# Editing an antibody Fv against a DUF1878 family protein

The target was a DUF1878 family protein from Bacillaceae: MEAIHKRLDKIEFHMRLLAKMKEEGEYPFYRMVIEQGLTEEELIEVYKLCAEVNKKMHEQVEEGLLSRSSLLTHFVGMLNIKLDPLSTIRAIQAQEKLYQELMETLLKVSPYR

The starting Fv, numbered sequentially along each chain: VH: QVQLQESGPGLVKPSETLSLTCTVSGFSVSKSLLHWVRQAPGKGLEWLGVIIRNIRTVYNTPFTSRLTISVDTSKNQFSLKLSSVTAADTAVYYCARQFLVYLDHWGQGTLVTVSS VL: EIVLTQSPDFQSVTPKEKVTITCRASQSVGSLLHWYQQKPDQSPKLLIKHASTLHSGIPSRFSGSGSGTDFTLTINSLEAEDAATYYCQQSNNMPYTFGQGTKLEIK

A model of the two together, with the target as the first chain:
Amino acid sequence: MEAIHKRLDKIEFHMRLLAKMKEEGEYPFYRMVIEQGLTEEELIEVYKLCAEVNKKMHEQVEEGLLSRSSLLTHFVGMLNIKLDPLSTIRAIQAQEKLYQELMETLLKVSPYR
Amino acid sequence: QVQLQESGPGLVKPSETLSLTCTVSGFSVSKSLLHWVRQAPGKGLEWLGVIIRNIRTVYNTPFTSRLTISVDTSKNQFSLKLSSVTAADTAVYYCARQFLVYLDHWGQGTLVTVSS
Amino acid sequence: EIVLTQSPDFQSVTPKEKVTITCRASQSVGSLLHWYQQKPDQSPKLLIKHASTLHSGIPSRFSGSGSGTDFTLTINSLEAEDAATYYCQQSNNMPYTFGQGTKLEIK
Repeated sequence: MEAIHKRLDKIEFHMRLLAKMKEEGEYPFYRMVIEQGLTEEELIEVYKLCAEVNKKMHEQVEEGLLSRSSLLTHFVGMLNIKLDPLSTIRAIQAQEKLYQELMETLLKVSPYR
Repeated sequence: QVQLQESGPGLVKPSETLSLTCTVSGFSVSKSLLHWVRQAPGKGLEWLGVIIRNIRTVYNTPFTSRLTISVDTSKNQFSLKLSSVTAADTAVYYCARQFLVYLDHWGQGTLVTVSS
Repeated sequence: EIVLTQSPDFQSVTPKEKVTITCRASQSVGSLLHWYQQKPDQSPKLLIKHASTLHSGIPSRFSGSGSGTDFTLTINSLEAEDAATYYCQQSNNMPYTFGQGTKLEIK
């Protein structure tokens, strides 16, 4: 009992230190996952979405018909409702090199009036 | 229960601005992807544009200079304004909700006639 | 923009027969092709999503197939209530586009 309690105290202390970390640029997306309470399954689904839209982007580029707005609409439509779209795009761009090009493409969508 | 309802004037004079409101219930406009689609009498469906969770709007190319889609979060409504209308803009106008990647709920539609 | 071409434009059909409607895209849309039913004086109603997935509450006599550029909507045993105009729609590229429609009438 006391050994388990000490382990929980240590874990809670480490979690508080992680929450206070000043280097948000290292793991900004994992910070969002923690703060918004995503489960492991929900996180896996976000990465599956990234892979799906990334594949769509490359297929569009190969066909010479890149449609940035369609990629954004697809990503935001499928994105877990707990996650803010623009914050999530920026966080993944900063954390995941594999999806850096995709996230940059999503951020370049021109606003239409 | 998810519902969408279009409202606005049924008759608009040429050169004026067509203004429609879609009132929704069962979901929040601020967390949704919301579309306008129109159908001229006896014709097919024409996509006008989308508002993406209050972060971007995307308009079909012919309408980029005349169309504005906006949201009123406090009333749970979103709206369409189409300026400088002509008889070619006579149509039934639908609002629709996007779920995932498809339009799962549509309003009943409202006919707008552009005539002198 | 992606042009969707449906065939046929119009078909008069006897109840209980099998009906096939095709939709051809001018370029690949993957599986992001959806089917809607519009009865006279009504709004469109989603039937099939993602090329082949039946939407909730839609009778099992409706089915969809295809990927890429060639898609098919099938009604296995037509009922009188299926008299309507059917549209395919793609959400792979902006602008979203619809086929020109296929009108089914009952003989």

All structures and outcomes here were predicted by a model rather than measured, so real binding may differ.

## Step 1: H:V58→I

The edit H:V58→I, in CDR-H2, was predicted to leave binding essentially unchanged (H: and L: mark the binder's heavy and light chains, and target residues have no prefix). Valine rested against S69, and so did isoleucine. Both are β-branched and hydrophobic, and the extra carbon apparently found nothing useful to do. The starting design remained the baseline, the best design so far and the one that received the next edit.

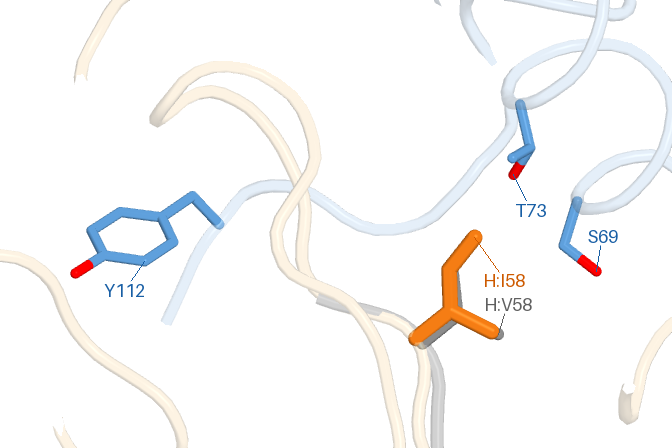
H:V58→I beside S69, T73 and Y112, with the old side chain in gray, the new one in orange and target residues in blue. These views use one predicted model apiece and draw its polar contacts as dashes; the text follows the consensus of the predictions, so the two can differ.

## Step 2: H:R56→L

H:R56→L, also in CDR-H2, was expected to reduce affinity and was dropped. Arginine had lain against L72 and P111, whereas the leucine variant could not be placed reliably on the target. Those nonpolar neighbours might seem to suit leucine, but without a trustworthy structure the cause of the loss stayed unclear.

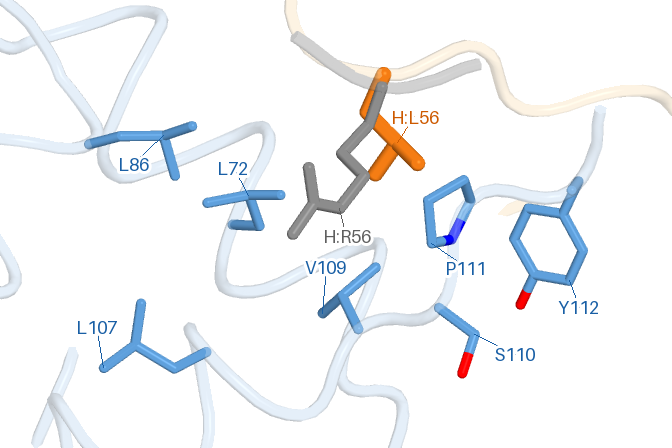
H:R56→L with target residues including L72, V109 and P111.

## Step 3: L:Y96→R

In CDR-L3, L:Y96→R was predicted to impair binding severely. The tyrosine had only grazed T73, yet its replacement left the binder's position uncertain. This part of CDR-L3 often lies where the heavy and light domains meet, so the ring may have supported the binding surface in a way a flexible, charged side chain could not. The baseline kept its tyrosine.

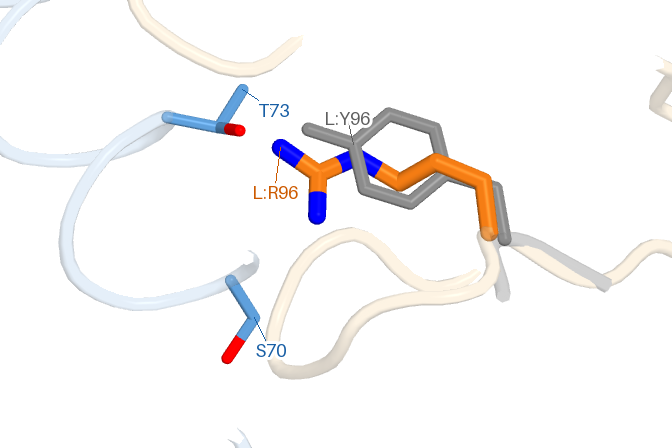
L:Y96→R near S70 and T73, with the variant laid onto the baseline's pose.

## Step 4: H:L100→K

The CDR-H3 edit H:L100→K was predicted to improve binding, and the variant became the baseline. Both side chains leaned on M78, so the contacts did not explain the gain. One possibility is that lysine suited a partly exposed site, since its hydrocarbon stem can cover a methionine while its charged tip stays in water.

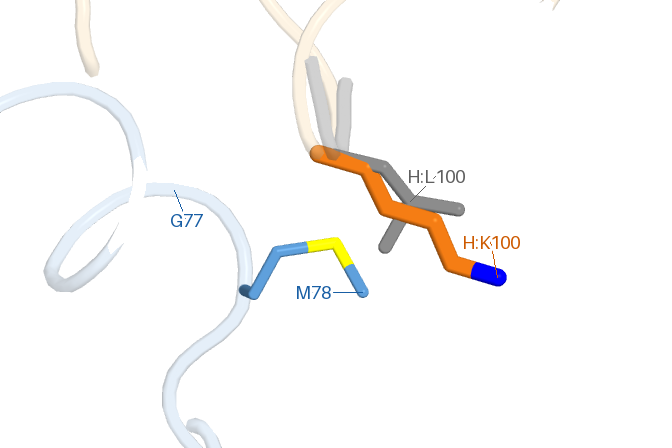
H:L100→K next to G77 and M78.

## Step 5: L:M94→V

L:M94→V, in CDR-L3, was expected to enhance affinity and was carried forward alongside H:L100→K. Methionine had touched S69, S70 and T73 and made a backbone hydrogen bond to S67. Valine sat against S69 and S70, and its backbone bonded to S70 instead, while L:N92 lost its own backbone bond to that serine.

The gain therefore came with rearranged contacts. A compact, branched side chain has less freedom to lose on binding than methionine, and it may have seated the loop better against these small target residues.

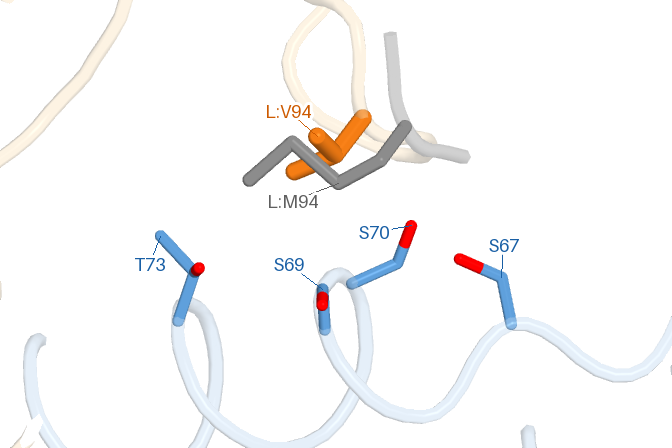
L:M94→V among S67, S69, S70 and T73.

## Step 6: L:N92→Q

Predicted affinity held steady with L:N92→Q, in the same loop. The backbone hydrogen bond to K56 survived, and the longer glutamine also lay against that lysine. A bond made by the main chain can tolerate a change of side chain, which probably explains the indifference. The added contact brought no evident benefit, and the baseline retained asparagine.

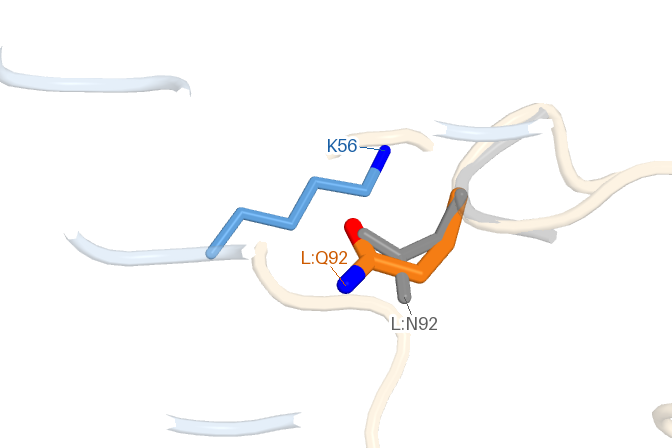
L:N92→Q alongside K56.

## Step 7: H:R53→F

H:R53→F, in CDR-H2, was expected to make little difference to affinity and was not adopted. Phenylalanine met V76 and P85 just as arginine had, although elsewhere H:V101 lost touch with H74. Because V76 and P85 are nonpolar, the arginine was probably useful for its hydrocarbon portion, a role that an aromatic ring could also fill.

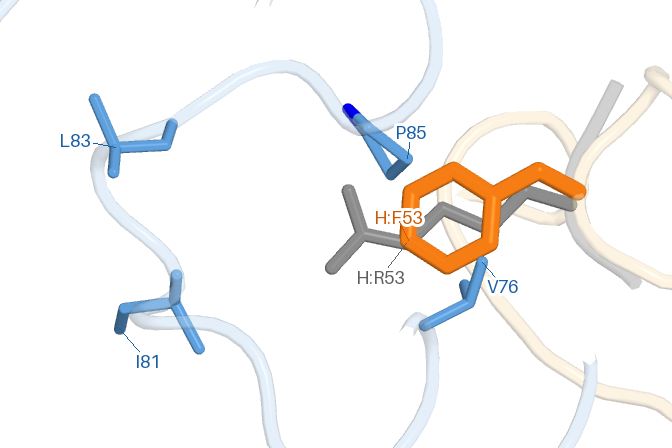
H:R53→F with V76, I81, L83 and P85.

## Step 8: H:V101→D

Placing an acid in CDR-H3 with H:V101→D was predicted to impair binding. Valine had nestled against H74 and M78, but aspartate kept only a faint contact with M78. A new contact between H:I55 and V76 did not make up the difference. A carboxylate is costly to remove from water and offers little to a methionine, so this site appeared to prefer a nonpolar group. Valine stayed.

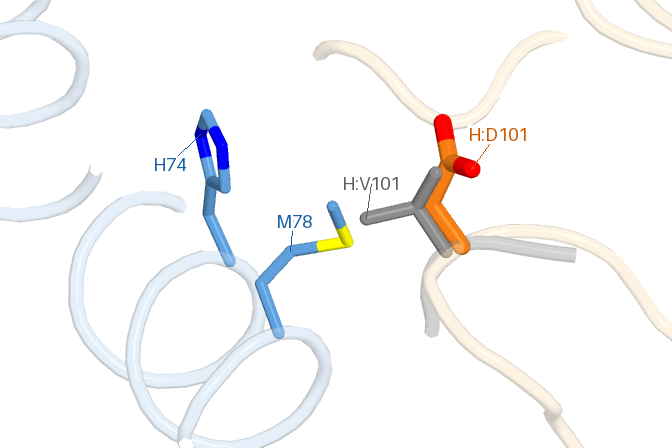
H:V101→D near H74 and M78.

## Step 9: H:L33→F and H:R53→F

Together, H:L33→F in CDR-H1 and H:R53→F in CDR-H2 were expected to reduce affinity sharply, and neither was kept. Each ring retained its predecessor's partners: T73, V76 and G77 for H:F33, and V76 and P85 for H:F53. However, H:I52 came away from L72 and T73. Since H:R53→F alone had been neutral, suspicion fell on H:L33→F, whose bulk may have disturbed the fit against the target helix.

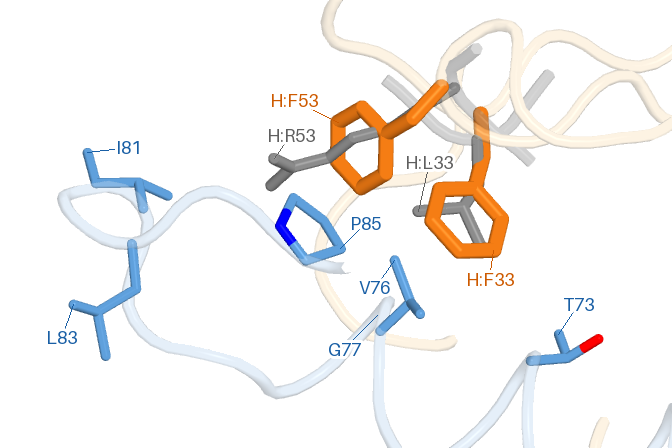
H:L33→F and H:R53→F with target residues including T73, V76, G77 and P85.

## Step 10: H:R56→K

The conservative CDR-H2 edit H:R56→K was predicted neither to improve nor to impair binding. In the current baseline, arginine rested on V109, a shift from its partners in the starting design. Lysine preserved that contact and added a hydrogen bond to the V109 backbone. Such a bond may gain little when it merely replaces bonds to water. The baseline was unchanged.

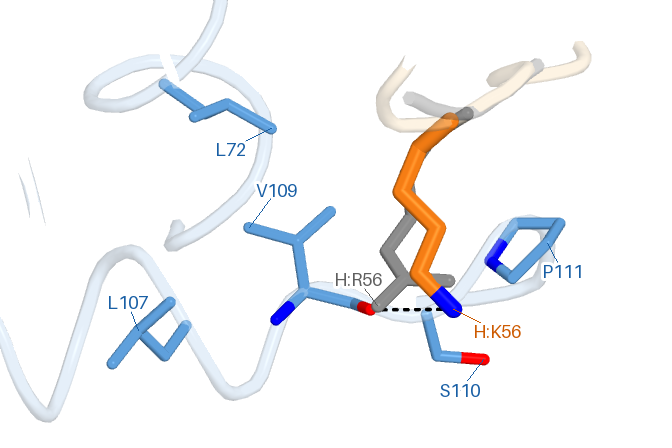
H:R56→K beside L72, L107, V109, S110 and P111.

## Step 11: H:L33→F

On its own, H:L33→F was predicted to impair binding greatly and was discarded. Like leucine, the ring contacted T73, V76 and G77, but the surrounding interface shifted. H:N54 gained a hydrogen bond to Y112, H:T57 settled against the same tyrosine and L:V94 reached T73, while H:V101 parted from H74.

This edit was thus sufficient for a large loss like that in step 9, although the contacts did not show why. Plausibly, leucine matched the shallow helix surface around G77 and a rigid ring did not. New contacts elsewhere were no guarantee of a better design.

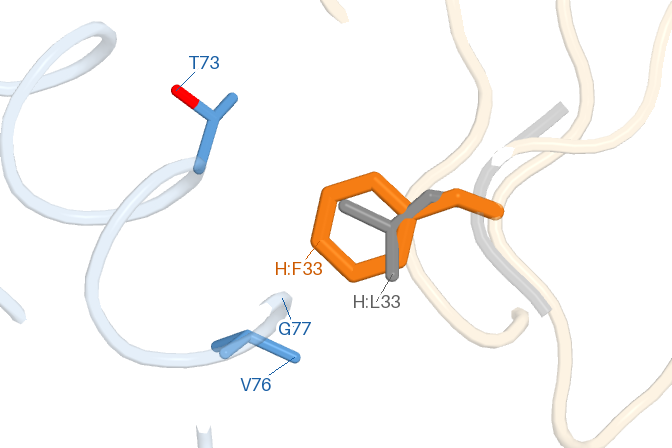
H:L33→F facing T73, V76 and G77.

## Step 12: L:V94→W and L:Y96→R

A steep fall in affinity was expected from pairing L:V94→W with L:Y96→R in CDR-L3, so the baseline stood. Valine had fitted against S69 and S70, with a backbone bond to the latter, and tyrosine had brushed T73. The variant gave no dependable arrangement to compare. Tryptophan may have been too large, but L:Y96→R had already been very damaging alone, so the effect of tryptophan could not be separated out.

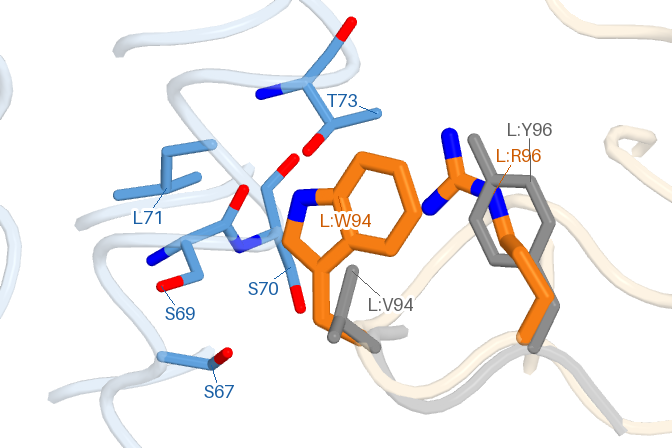
L:V94→W and L:Y96→R near S67, S69, S70 and T73, with the variant superimposed on the baseline's pose.

## Step 13: L:V94→A

Trimming the side chain with L:V94→A was expected to reduce affinity. Alanine only skimmed S67, S69 and S70, and it lacked valine's backbone bond to S70. L:N92 regained its bond to that serine, which was not enough to compensate. A lone methyl group seemed too small to fill the space against the target, and valine was retained.

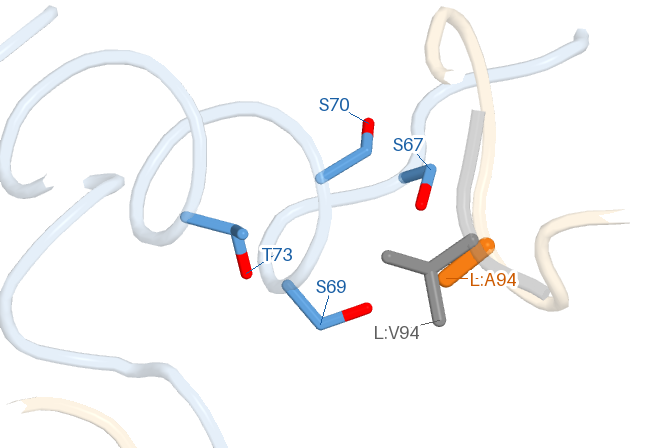
L:V94→A with S67, S69, S70 and T73.

## Step 14: L:V94→L

With L:V94→L, predicted binding stayed level, and the baseline again kept valine. Leucine reproduced the contacts with S69 and S70 and the backbone bond to S70. Farther away, H:T68 gained a hydrogen bond to R113. Valine and leucine thus fared alike, with alanine and methionine behind valine, which suggested a preference for a branched aliphatic side chain of moderate size.

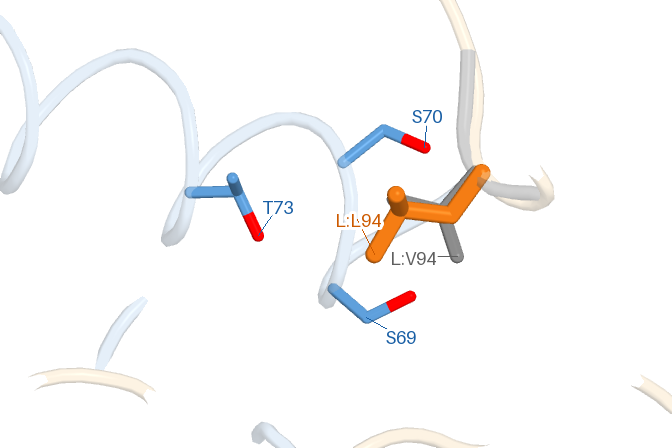
L:V94→L beside S69, S70 and T73.

## Step 15: H:Y59→H

H:Y59→H, in CDR-H2, had no appreciable effect on expected affinity and was not carried forward. Either ring made only glancing contact with R113, so little seemed to depend on which was present. Nearby, H:R56 picked up contacts with S110 and P111 and a hydrogen bond to the S110 backbone. As in step 10, an extra bond to this target loop brought no clear advantage.

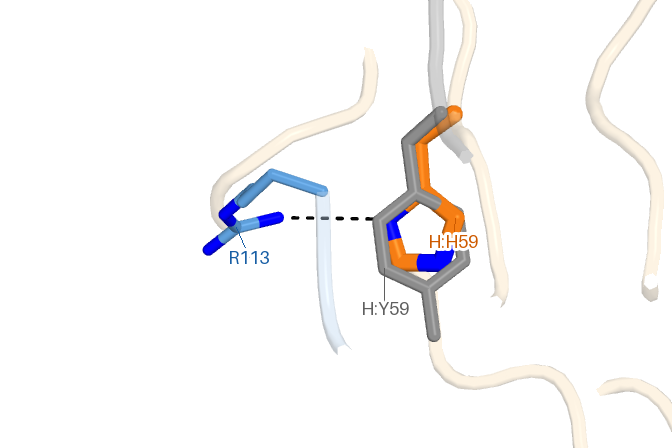
H:Y59→H next to R113.

## Step 16: H:L33→Y and H:V101→W

Combining H:L33→Y in CDR-H1 with H:V101→W in CDR-H3 was predicted to impair binding drastically, and both edits were dropped. Leucine had covered T73, V76 and G77, and valine H74 and M78, all on one helix. With the two large aromatics, the binder's placement became unreliable. Crowding was a reasonable inference given the result for H:L33→F, but neither edit was tested alone.

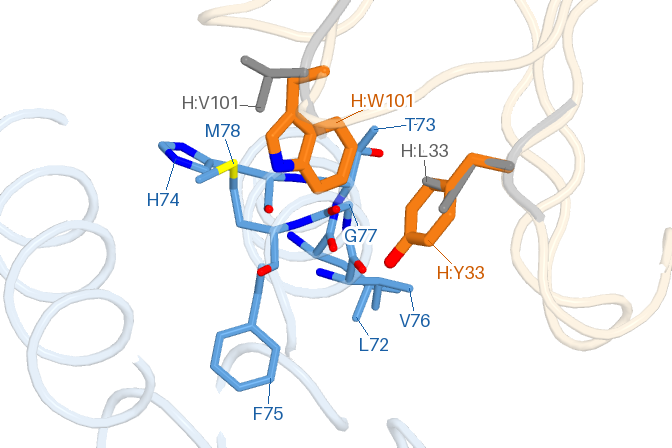
H:L33→Y and H:V101→W along target residues L72 to M78, with the variant overlaid on the baseline's pose.

## Step 17: H:S32→Y and H:R56→A

H:S32→Y in CDR-H1 and H:R56→A in CDR-H2 were jointly expected to enhance affinity, and both entered the baseline. Serine had made no consistent contact with the target, whereas tyrosine reached I81. Alanine exchanged arginine's contact with V109 for light touches on L72 and the stretch from V109 to Y112. Elsewhere, L:V94 gained T73 and H:V101 lost H74.

Covering the hydrophobic I81 with a ring may have helped, as may removing a long, flexible side chain beside the target loop. Neither edit was isolated, so the credit belonged to the pair.

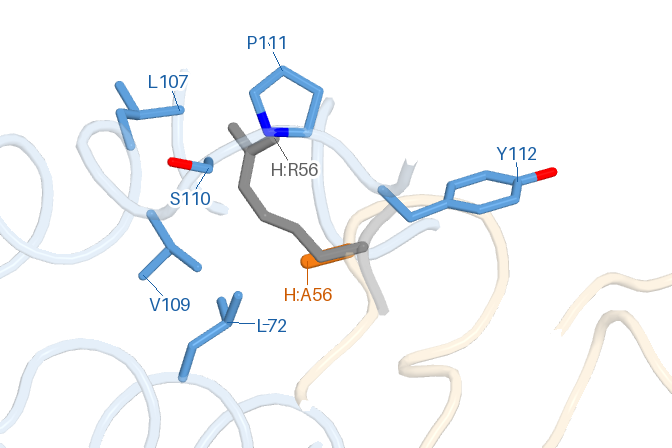
H:R56→A with L72, L107 and V109 to Y112.

## The final design

The best design overall carried H:S32→Y, H:R56→A, H:L100→K and L:M94→V. It was predicted to bind far better than the start, and its interface was modelled with confidence.

Its sequence: VH: QVQLQESGPGLVKPSETLSLTCTVSGFSVSKYLLHWVRQAPGKGLEWLGVIIRNIATVYNTPFTSRLTISVDTSKNQFSLKLSSVTAADTAVYYCARQFKVYLDHWGQGTLVTVSS VL: EIVLTQSPDFQSVTPKEKVTITCRASQSVGSLLHWYQQKPDQSPKLLIKHASTLHSGIPSRFSGSGSGTDFTLTINSLEAEDAATYYCQQSNNVPYTFGQGTKLEIK

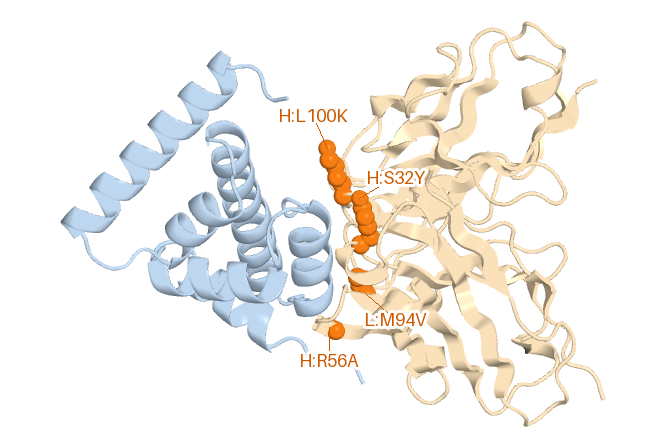
The whole final complex, with the target in pale blue, the binder in pale orange and side chains that differ from the start as orange spheres.

## What this target wants from a binder

The predictions favored moderately sized aliphatic side chains along the helical surface from S69 to M78. In the final design, H:L33 and H:I52 covered T73 and V76, H:V58 met S69, and H:K100 and H:V101 shared M78, where lysine had outperformed leucine. L:V94 lay against S70 and T73, at a position that suited valine or leucine. L:Y96 also met T73, and backbone hydrogen bonds ran from L:N92 to K56 and from L:V94 to S70.

Toward the edges, the predictions allowed more variety. H:R53 could be aromatic, and H:Y59 and L:N92 accepted similar residues. Tyrosine at H:32, beside I81, was favored together with alanine at H:56, where lysine had matched arginine and leucine had fared worse.

The changes to avoid, on these predictions, were an aromatic ring at H:33, arginine at L:96, aspartate at H:101, and alanine or methionine at L:94. Overall, matching side-chain size and polarity to the helical surface appeared to matter more for predicted affinity than adding hydrogen bonds around its rim.